The target is the regulatory protein SoxS from Enterobacterales. Its binding site spans several helices and neighbouring loops, mixing nonpolar patches with charged residues. All structures and binding effects here come from a computer model's assessment of the interface, not from measurement.

Target sequence: MQITPLLRELIVSSLALAERYEPGSRDERIYELILDEIRGMTVLPFGLLEPRSEALRRLCHKVREMPGEVWSSQQAAKESNMSERTLNRHFQQQTTLTWSEWVRRAKLMEALVRLAQGQSVLRVALDLGYGSHSAFSAMFRRVMGVAPSDYFRPPA

Starting minibinder, 64 residues: MSKYTFKVHIYPSEDKNGPLMRILVIAIDEDGNLSVVQARLYPKKSLGERYKDLKKVAKFLLEV

Folding the sequences together gives this model.
């Protein structure tokens, strides 16, 4: 998808803006419109909500710091001093996702960065704790709806 | 005359500096070459600080 003429003109206008911004100003509105236009370009319709409680947020932060670790619900429960049942209940209430679903989406976002930087699918799969190219590709398709090769298809 | 496909991801996150919105943009050219930009938008910071990285994304979108 190419950028729209509207987004292009907003970006050009933003380059002339002062570095100081005030709430409610025209400059703020231009940046908010740029953000809205970028949101309209988004590929993924799913959210990746952060939990509200401090204990669960710390756990999510650890996953992002160490995405190659095995982050089973058993390990996460141990890290947070909860039972697995309590962990999954609270996590699902706060994020609408089970622990495993949330972890998969978080690892996918890290994977996209690494793939875009030129790492091979196999290298990314192993570094993110998947046992094979096929295991990672299955997860990628489950979350994204398409295989990695289709996701990165060049424009016609 | 180069064409690009943009893959854009915007999602909430949190790091040591607190809650934020992450933006990831991947540009794919006609030959399949990839370029990437990331931005972090912290809603609790000043307007200028919140949009510091948005300018980086904006320039990336204009230049590719």
């Amino acid at each position: 998808m190419q950028i729209t003429p509207l987004l292009r003109e907003l970006i050009v206008s933003s380059l002339a803006l002062a570095e100081r911004y005030e709430p409610g100003s025209r400059d703020e509105r231009i940046y908010e419109l740029i953000l809205d236009e970028i949101r309209g370009m988004t590929v993924l319709p799913f959210g990746l909500l952060e939990p509200r409680s401090e204990a669960l947020r710390r756990l999510c932060h650890k996953v992002r710091e160490m995405p190659g670790e095995v982050w089973s619900s058993q390990q996460a429960a141990k890290e947070s001093n909860m039972s697995e049942r309590t962990l999954n209940r609270h996590f699902q209430q706060q994020t609408t996702l089970t622990w495993s679903e949330w972890v998969r989406r978080a690892k996918l976002m890290e994977a996209l960065v690494r793939l875009a930087q030129g790492q091979s699918v196999l290298r990314v799969a192993l570094d993110l704790g998947y046992g094979s190219h096929s295991a990672f590709s299955a997860m990628f398709r489950r979350v994204m709806g398409v295989a990695p090769s289709d996701y990165f298809r060049p424009p016609a | 005359m180069s064409k690009y496909t943009f893959k854009v991801h915007i999602y909430p996150s949190e790091d040591k500096n607190g809650p934020l919105m992450r933006i990831l943009v991947i540009a794919i050219d006609e030959d399949g070459n990839l370029s990437v930009v990331q931005a972090r938008l912290y809603p609790k910071k000043s307007l200028g600080e919140r949009y510091k990285d948005l300018k980086k994304v904006a320039k990336f979108l204009l230049e590719v």

The binder meets the target mainly through three strands and a helix. Each design is made from and compared with the reference, the best design so far. Changes always refer to the binder, while three-letter residue names belong to the target unless marked as the binder's.

## Design 1

What follows from V8E and I10L, on the first strand against Met41, Thr42, Ile38 and Arg39, with E30K in a loop near Pro154?

Computed binding falls sharply, and the start remains the reference. The model cannot place the binder reliably. A charge beside nonpolar Met41 may be costly, though the changes cannot be separated.

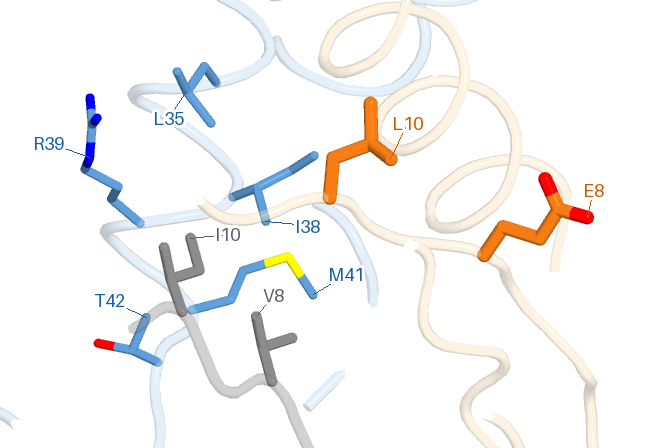
V8E and I10L overlaid on the earlier pose near Ile38 and Met41, with old side chains gray, new ones orange and target residues blue. The close-ups each come from a single predicted structure, whose polar contacts are dashed; the description keeps to bonds found in a majority of the models.

## Design 2

Binder Ile23 grazes Ile38, binder Glu30 grazes Pro155, and binder Leu61 rests on Ile3, Ile11 and Ile38. How do I23M, E30Y and L61F fare?

This is a poorer predicted binder and is dropped. Methionine meets Ile38, tyrosine meets Pro155 and Ala156, and phenylalanine trades Ile38 for Arg8. The binder shifts and its first strand loses Met41, which may outweigh those gains.

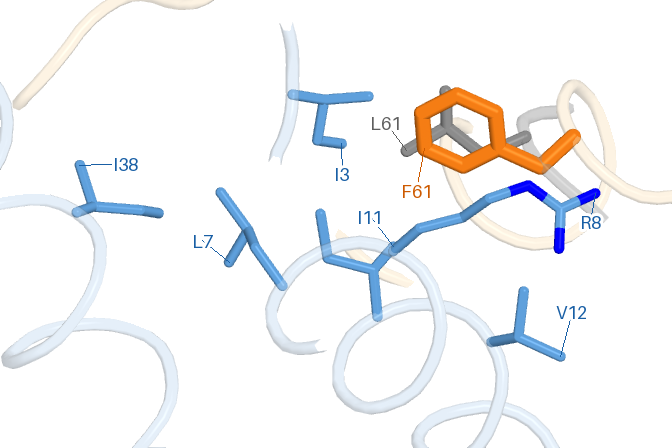
L61F among Ile3, Arg8, Ile11 and Ile38.

## Design 3

Binder His9 lies against Met109 and Leu112 and hydrogen-bonds to Tyr151. What does H9I do alongside T5I, near Pro155, and L34E, against Ala116 and Phe152?

The modelled interaction gets much weaker, with no dependable pose, so the reference stays. Losing the hydrogen bond or putting a carboxylate on a nonpolar patch could be responsible.

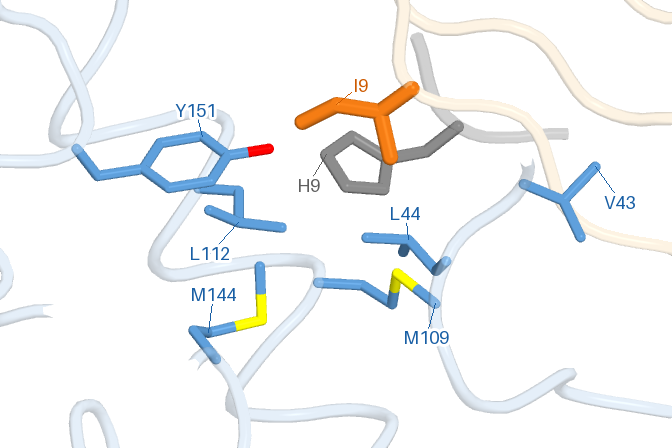
H9I beside Met109, Leu112 and Tyr151.

## Design 4

What about I10K against Ile38 and Arg39, I26R on the second strand against Leu112, Ala116 and Phe152, and E30R near Pro154?

Computed binding drops steeply, and none is kept. The pose is uncertain, but lysine may be repelled by Arg39, and arginine brings charge to a greasy surface.

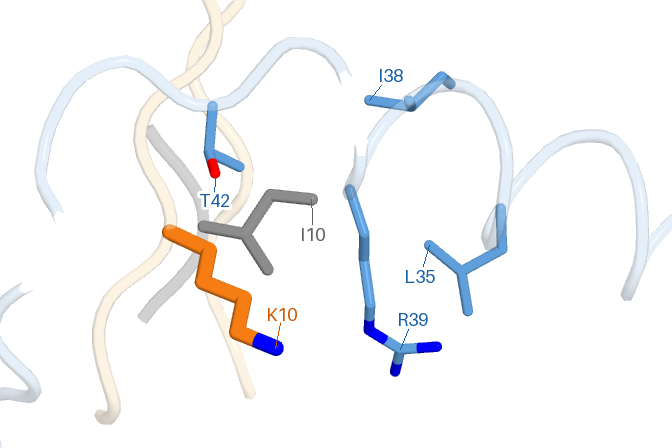
I10K overlaid on the earlier pose near Ile38 and Arg39.

## Design 5

How does the binder respond to V8Y against Met41 and Thr42, L24N against Leu112 and Val113, and I28M against Phe152 and Pro154?

It becomes a far poorer predicted binder with no trustworthy placement, and the reference holds. Tyrosine may crowd the backbone pairing with Val43, while asparagine gives up nonpolar surface.

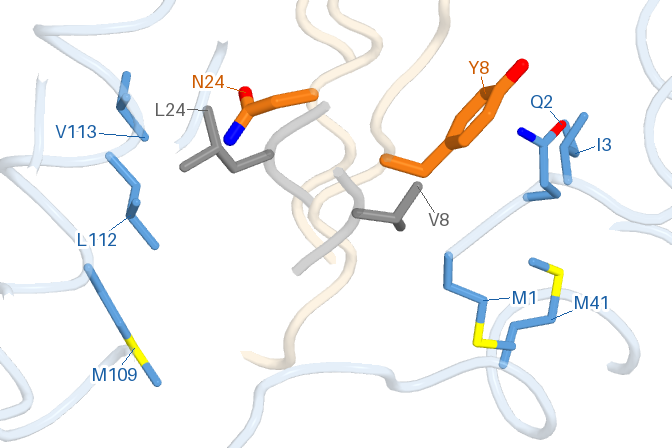
V8Y and L24N with Met41, Leu112 and Val113.

## Design 6

What comes of K3N in the loop touching Pro155, H9F at the hydrogen bond to Tyr151, and A58W on the helix facing Ile11?

Computed binding goes far down, and the design is set aside. No reliable pose emerges. Tryptophan may be too large for the alanine's space, and phenylalanine cannot keep the hydrogen bond, but neither is tested alone.

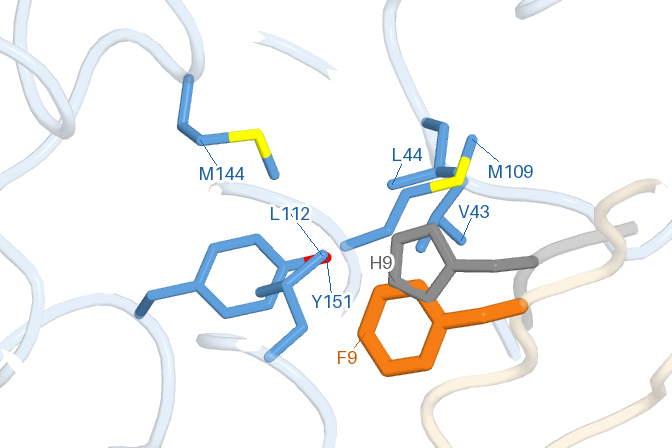
H9F near Met109, Leu112 and Tyr151.

## Design 7

Binder Lys7 lies along Val43 and Tyr151, while binder Thr5 and Gly48 only brush Pro155 and Tyr21, respectively. What do T5I, K7L and G48V bring?

They give a much weaker modelled interaction and are discarded. With the placement uncertain, the contacts offer no explanation.

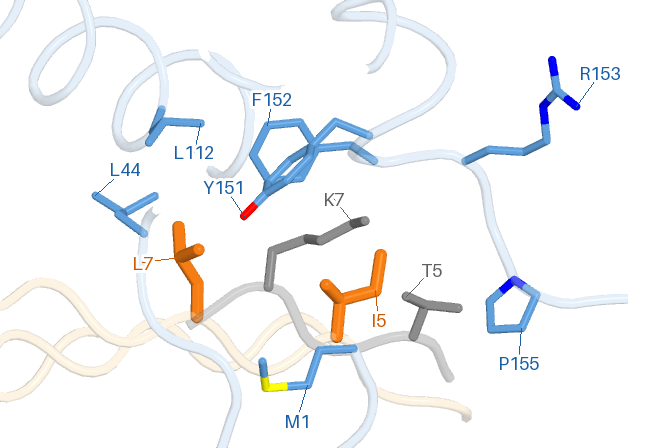
K7L and T5I near Met1, Tyr151 and Pro155.

## Design 8

On the first strand, binder Phe6 touches Met1, Ile3 and Met41, binder Tyr11 touches Leu48 and Met109, and binder Pro12 touches Leu49. What happens with F6M, Y11E and P12N?

Computed binding goes up, making this the reference. Methionine rests on Met1, asparagine makes little contact, and glutamate keeps Met109 while forming a salt bridge with Arg64. Binder Arg22, formerly close to the like charge of Arg64, now pairs with Glu110. Better charge matching plausibly contributes.

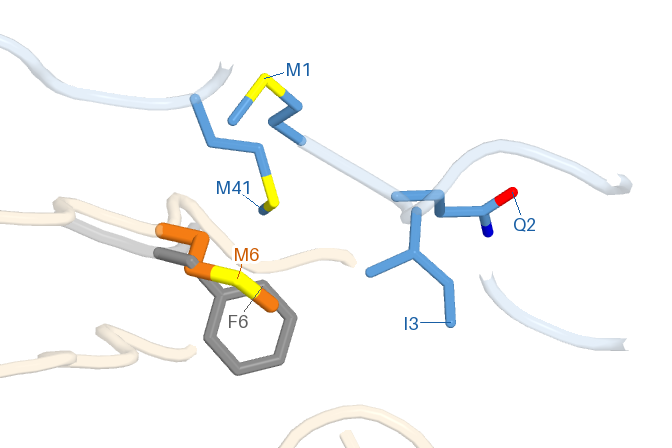
F6M beside Met1, Ile3 and Met41.

## Design 9

On the helix, what is the effect of L47F against Tyr21 and Glu28, G48F near Tyr21, and K55Y at a salt bridge with Glu19?

The result is a far poorer predicted binder, so design 8 remains the reference. Its pose is unresolved, perhaps because two adjacent rings crowd Tyr21.

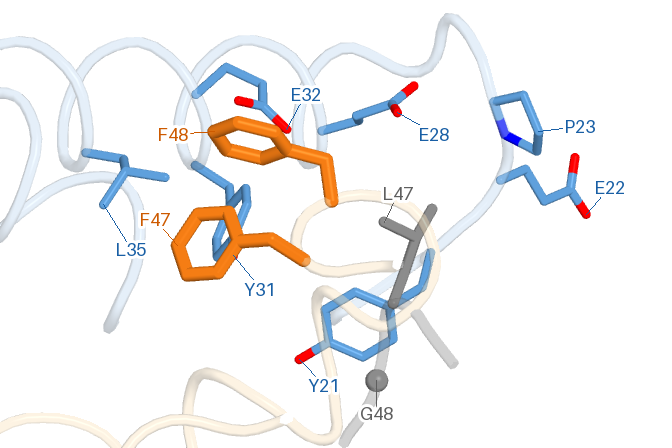
L47F and G48F overlaid on the earlier pose near Tyr21 and Glu28.

## Design 10

What if H9F, at the Tyr151 hydrogen bond, comes with Y51I, against Tyr21, Asp27 and Tyr31, and K55R, at the Glu19 salt bridge?

Computed binding is about level, and the reference stays. Phenylalanine adds Phe46 and Met144 to its contacts, isoleucine keeps both tyrosines, and arginine leans on Leu15. New packing may offset the lost polar bonds. H9F thus looks less likely to explain design 6.

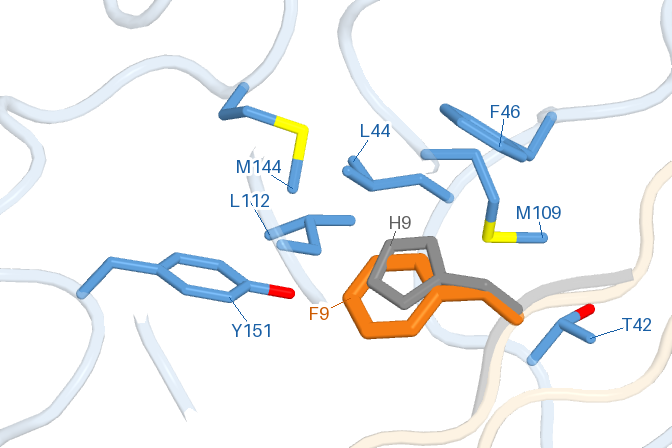
H9F among Phe46, Met109, Met144 and Tyr151.

## Design 11

Where do V8M against Met41 and Thr42, E14D at a salt bridge with Arg57, and L24M against Met109, Leu112 and Val113 lead?

The modelled interaction weakens greatly, leaving no credible pose, and all three are dropped. Every larger replacement for binder Val8 has accompanied a steep loss, suggesting limited room, although other changes were always present.

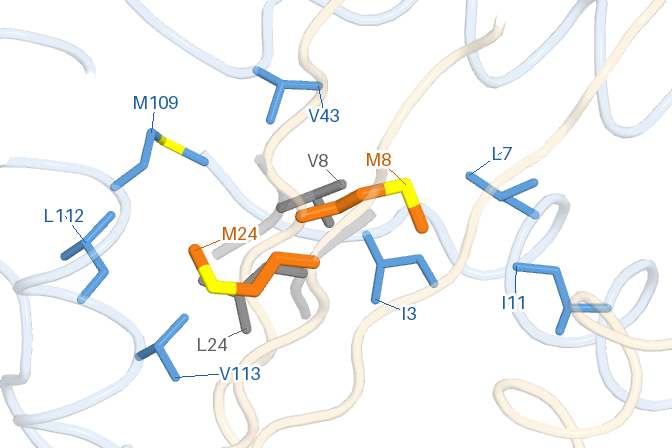
V8M and L24M with Val43, Met109, Leu112 and Val113.

## Design 12

Binder Met21 skims Leu35 and Arg39, binder Ala58 touches Ile11, and binder Phe60 has no lasting target contact. How do M21E, A58L and F60L perform?

This is a better predicted binder and becomes the reference. Glutamate forms a salt bridge with Arg39, binder Leu58 reaches both Ile11 and Leu15, and position 60 still lacks a partner. The charge pair and fuller nonpolar packing are both likely contributors.

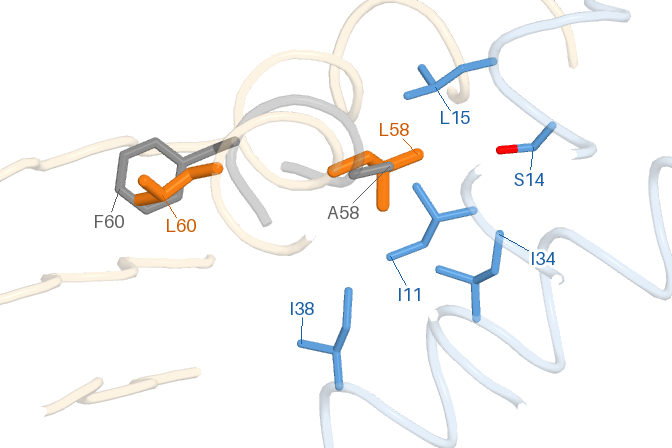
A58L and F60L with Ile11, Leu15 and Ile34.

## Design 13

What results from T5F and E30I, both in faint contact with Pro154 and Pro155, together with I23L against Ile38?

Computed binding goes down, leaving design 12 in place. Phenylalanine settles on Pro155, leucine keeps Ile38, and isoleucine hardly engages. Binder Lys3 loses Pro155 and Ala156, and binder Ile10 loses Ile38, so the new packing may cost more than it adds.

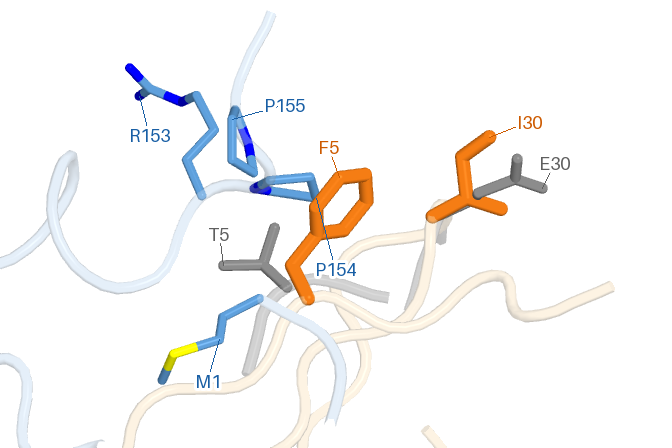
T5F and E30I near Pro154 and Pro155.

## Design 14

What do M1L, with no regular target partner, I10V, against Ile38 and Arg39, and D29K, at the fringe near Pro154 and Pro155, do together?

The modelled interaction gets stronger, and all three enter the reference. Valine keeps both contacts and adds Thr42, including a backbone hydrogen bond, while the other two gain none. The smaller branched side chain may let the strand sit closer.

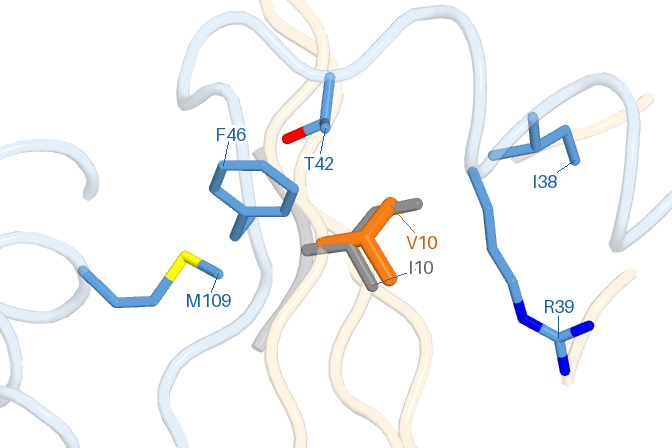
I10V beside Ile38, Arg39 and Thr42.

## Design 15

Binder Tyr51 touches Ser14, Tyr21 and Tyr31 and hydrogen-bonds to the target backbone. How does Y51M fare with L34R, against Ala116 and Phe152, and V64S, near Arg8?

Computed binding hardly moves, so design 14 stays the reference. Methionine preserves the packing without the hydrogen bonds, and serine remains peripheral. Arginine keeps both contacts, probably through its long carbon chain, and adds a possibly compensating bond to the Leu115 backbone.

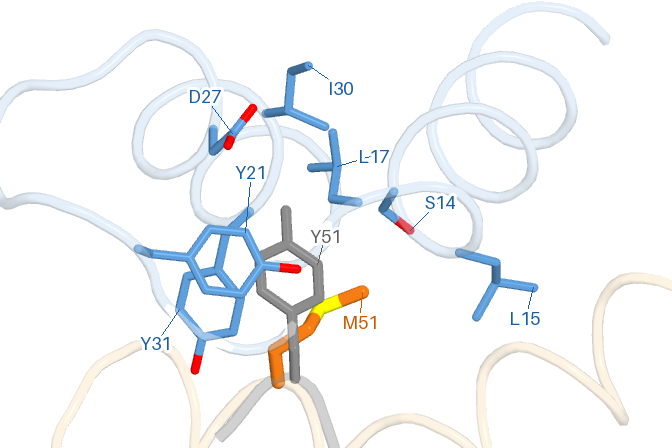
Y51M among Ser14, Tyr21 and Tyr31.

## Design 16

What follows E14D against His61, R22P at the Glu110 salt bridge beside Met109, and R50H against Tyr31?

Computed binding plunges, no pose is reliable, and the reference is retained. Proline is a likely culprit because it removes the charge pair and lacks the backbone hydrogen used in strand pairing. E14D also appeared in design 11, however, and cannot be cleared.

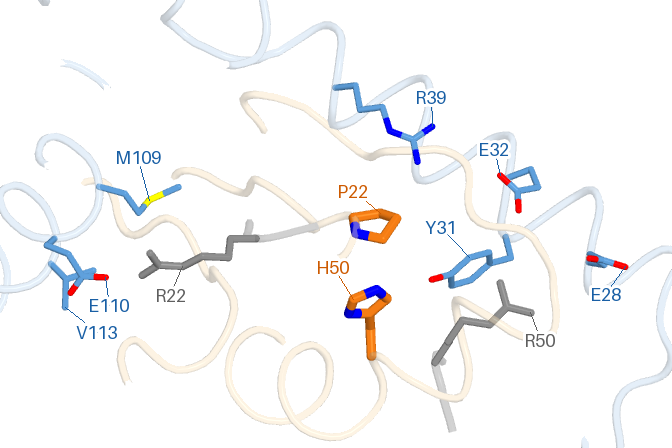
R22P and R50H overlaid on the earlier pose near Tyr31, Met109 and Glu110.

## Design 17

How about K3V, loosely near Pro155, S13F, at a hydrogen bond to Arg64, and V36W, on the third strand against Ala116?

The modelled interaction is essentially unchanged, and none is adopted. Phenylalanine lies against Glu50 and Arg64, tryptophan extends to Gln117, and valine finds no partner. Contacts lost elsewhere with Met41 and Met109 may cancel the gains.

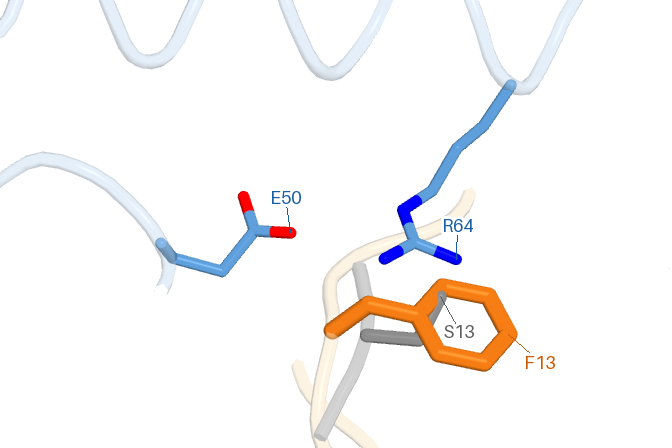
S13F beside Glu50 and Arg64.

## Design 18

What happens with L34I against Ala116 and Phe152, Y51N against Ser14, Tyr21 and Tyr31, and L58F against Ile11 and Leu15?

The design is a poorer predicted binder and is not kept. Isoleucine holds the same partners and phenylalanine adds Ile34 and Ile38, but asparagine retains only Tyr31. Losing Tyr21 may matter, since isoleucine and methionine at position 51 both kept it in designs that held level. The larger ring could also crowd the helices.

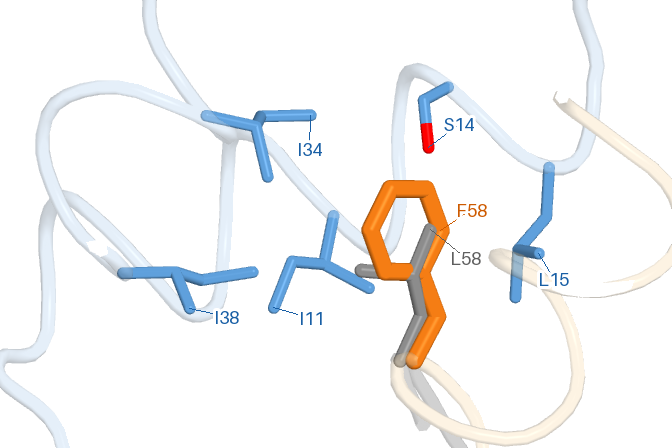
L58F among Ile11, Leu15, Ile34 and Ile38.

## The resulting binder

Design 14 is the best overall and a far better predicted binder than the start. It carries M1L, F6M, I10V, Y11E, P12N, M21E, D29K, A58L and F60L.

Final sequence: LSKYTMKVHVENSEDKNGPLERILVIAIKEDGNLSVVQARLYPKKSLGERYKDLKKVLKLLLEV

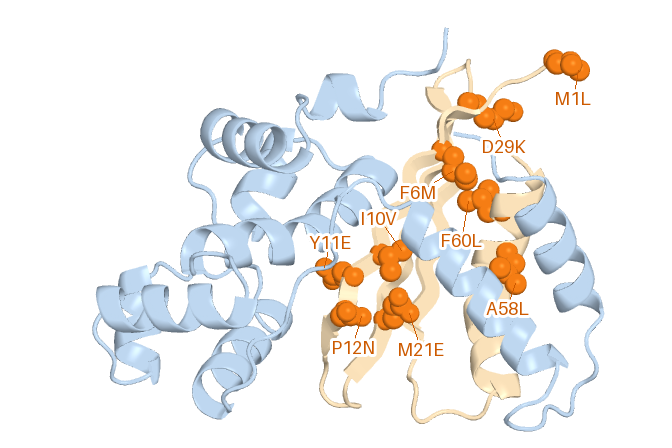
The final complex, with the target pale blue, the binder pale orange and side chains that differ from the start as orange spheres.

## What this target wants

Because changes came in groups, preferences at single positions are inferences. The predictions favor a close-fitting first strand, with small branched residues at binder positions 8 and 10 allowing backbone bonds to Val43 and Thr42. Position 9 suits a ring, histidine or apparently phenylalanine, beside Tyr151.

They also favor complementary charges: glutamates at binder positions 11 and 21 for Arg64 and Arg39, and arginine at 22 for Glu110. Binder positions 24, 26, 28 and 34 supply nonpolar surface for the patch around Leu112, Ala116 and Phe152. On the helix, leucines at 58, 61 and 62 cover the Ile11 region, while 51 needs enough nonpolar bulk to span Tyr21 and Tyr31.

The predictions argue against larger residues at binder position 8, positive charge at 10 or 26, proline at 22, and bulky additions at 48 or aromatic ones at 58. Extra contacts with the target's tail around Pro155 bring no computed gain when packing on Ile38 or Met41 is lost.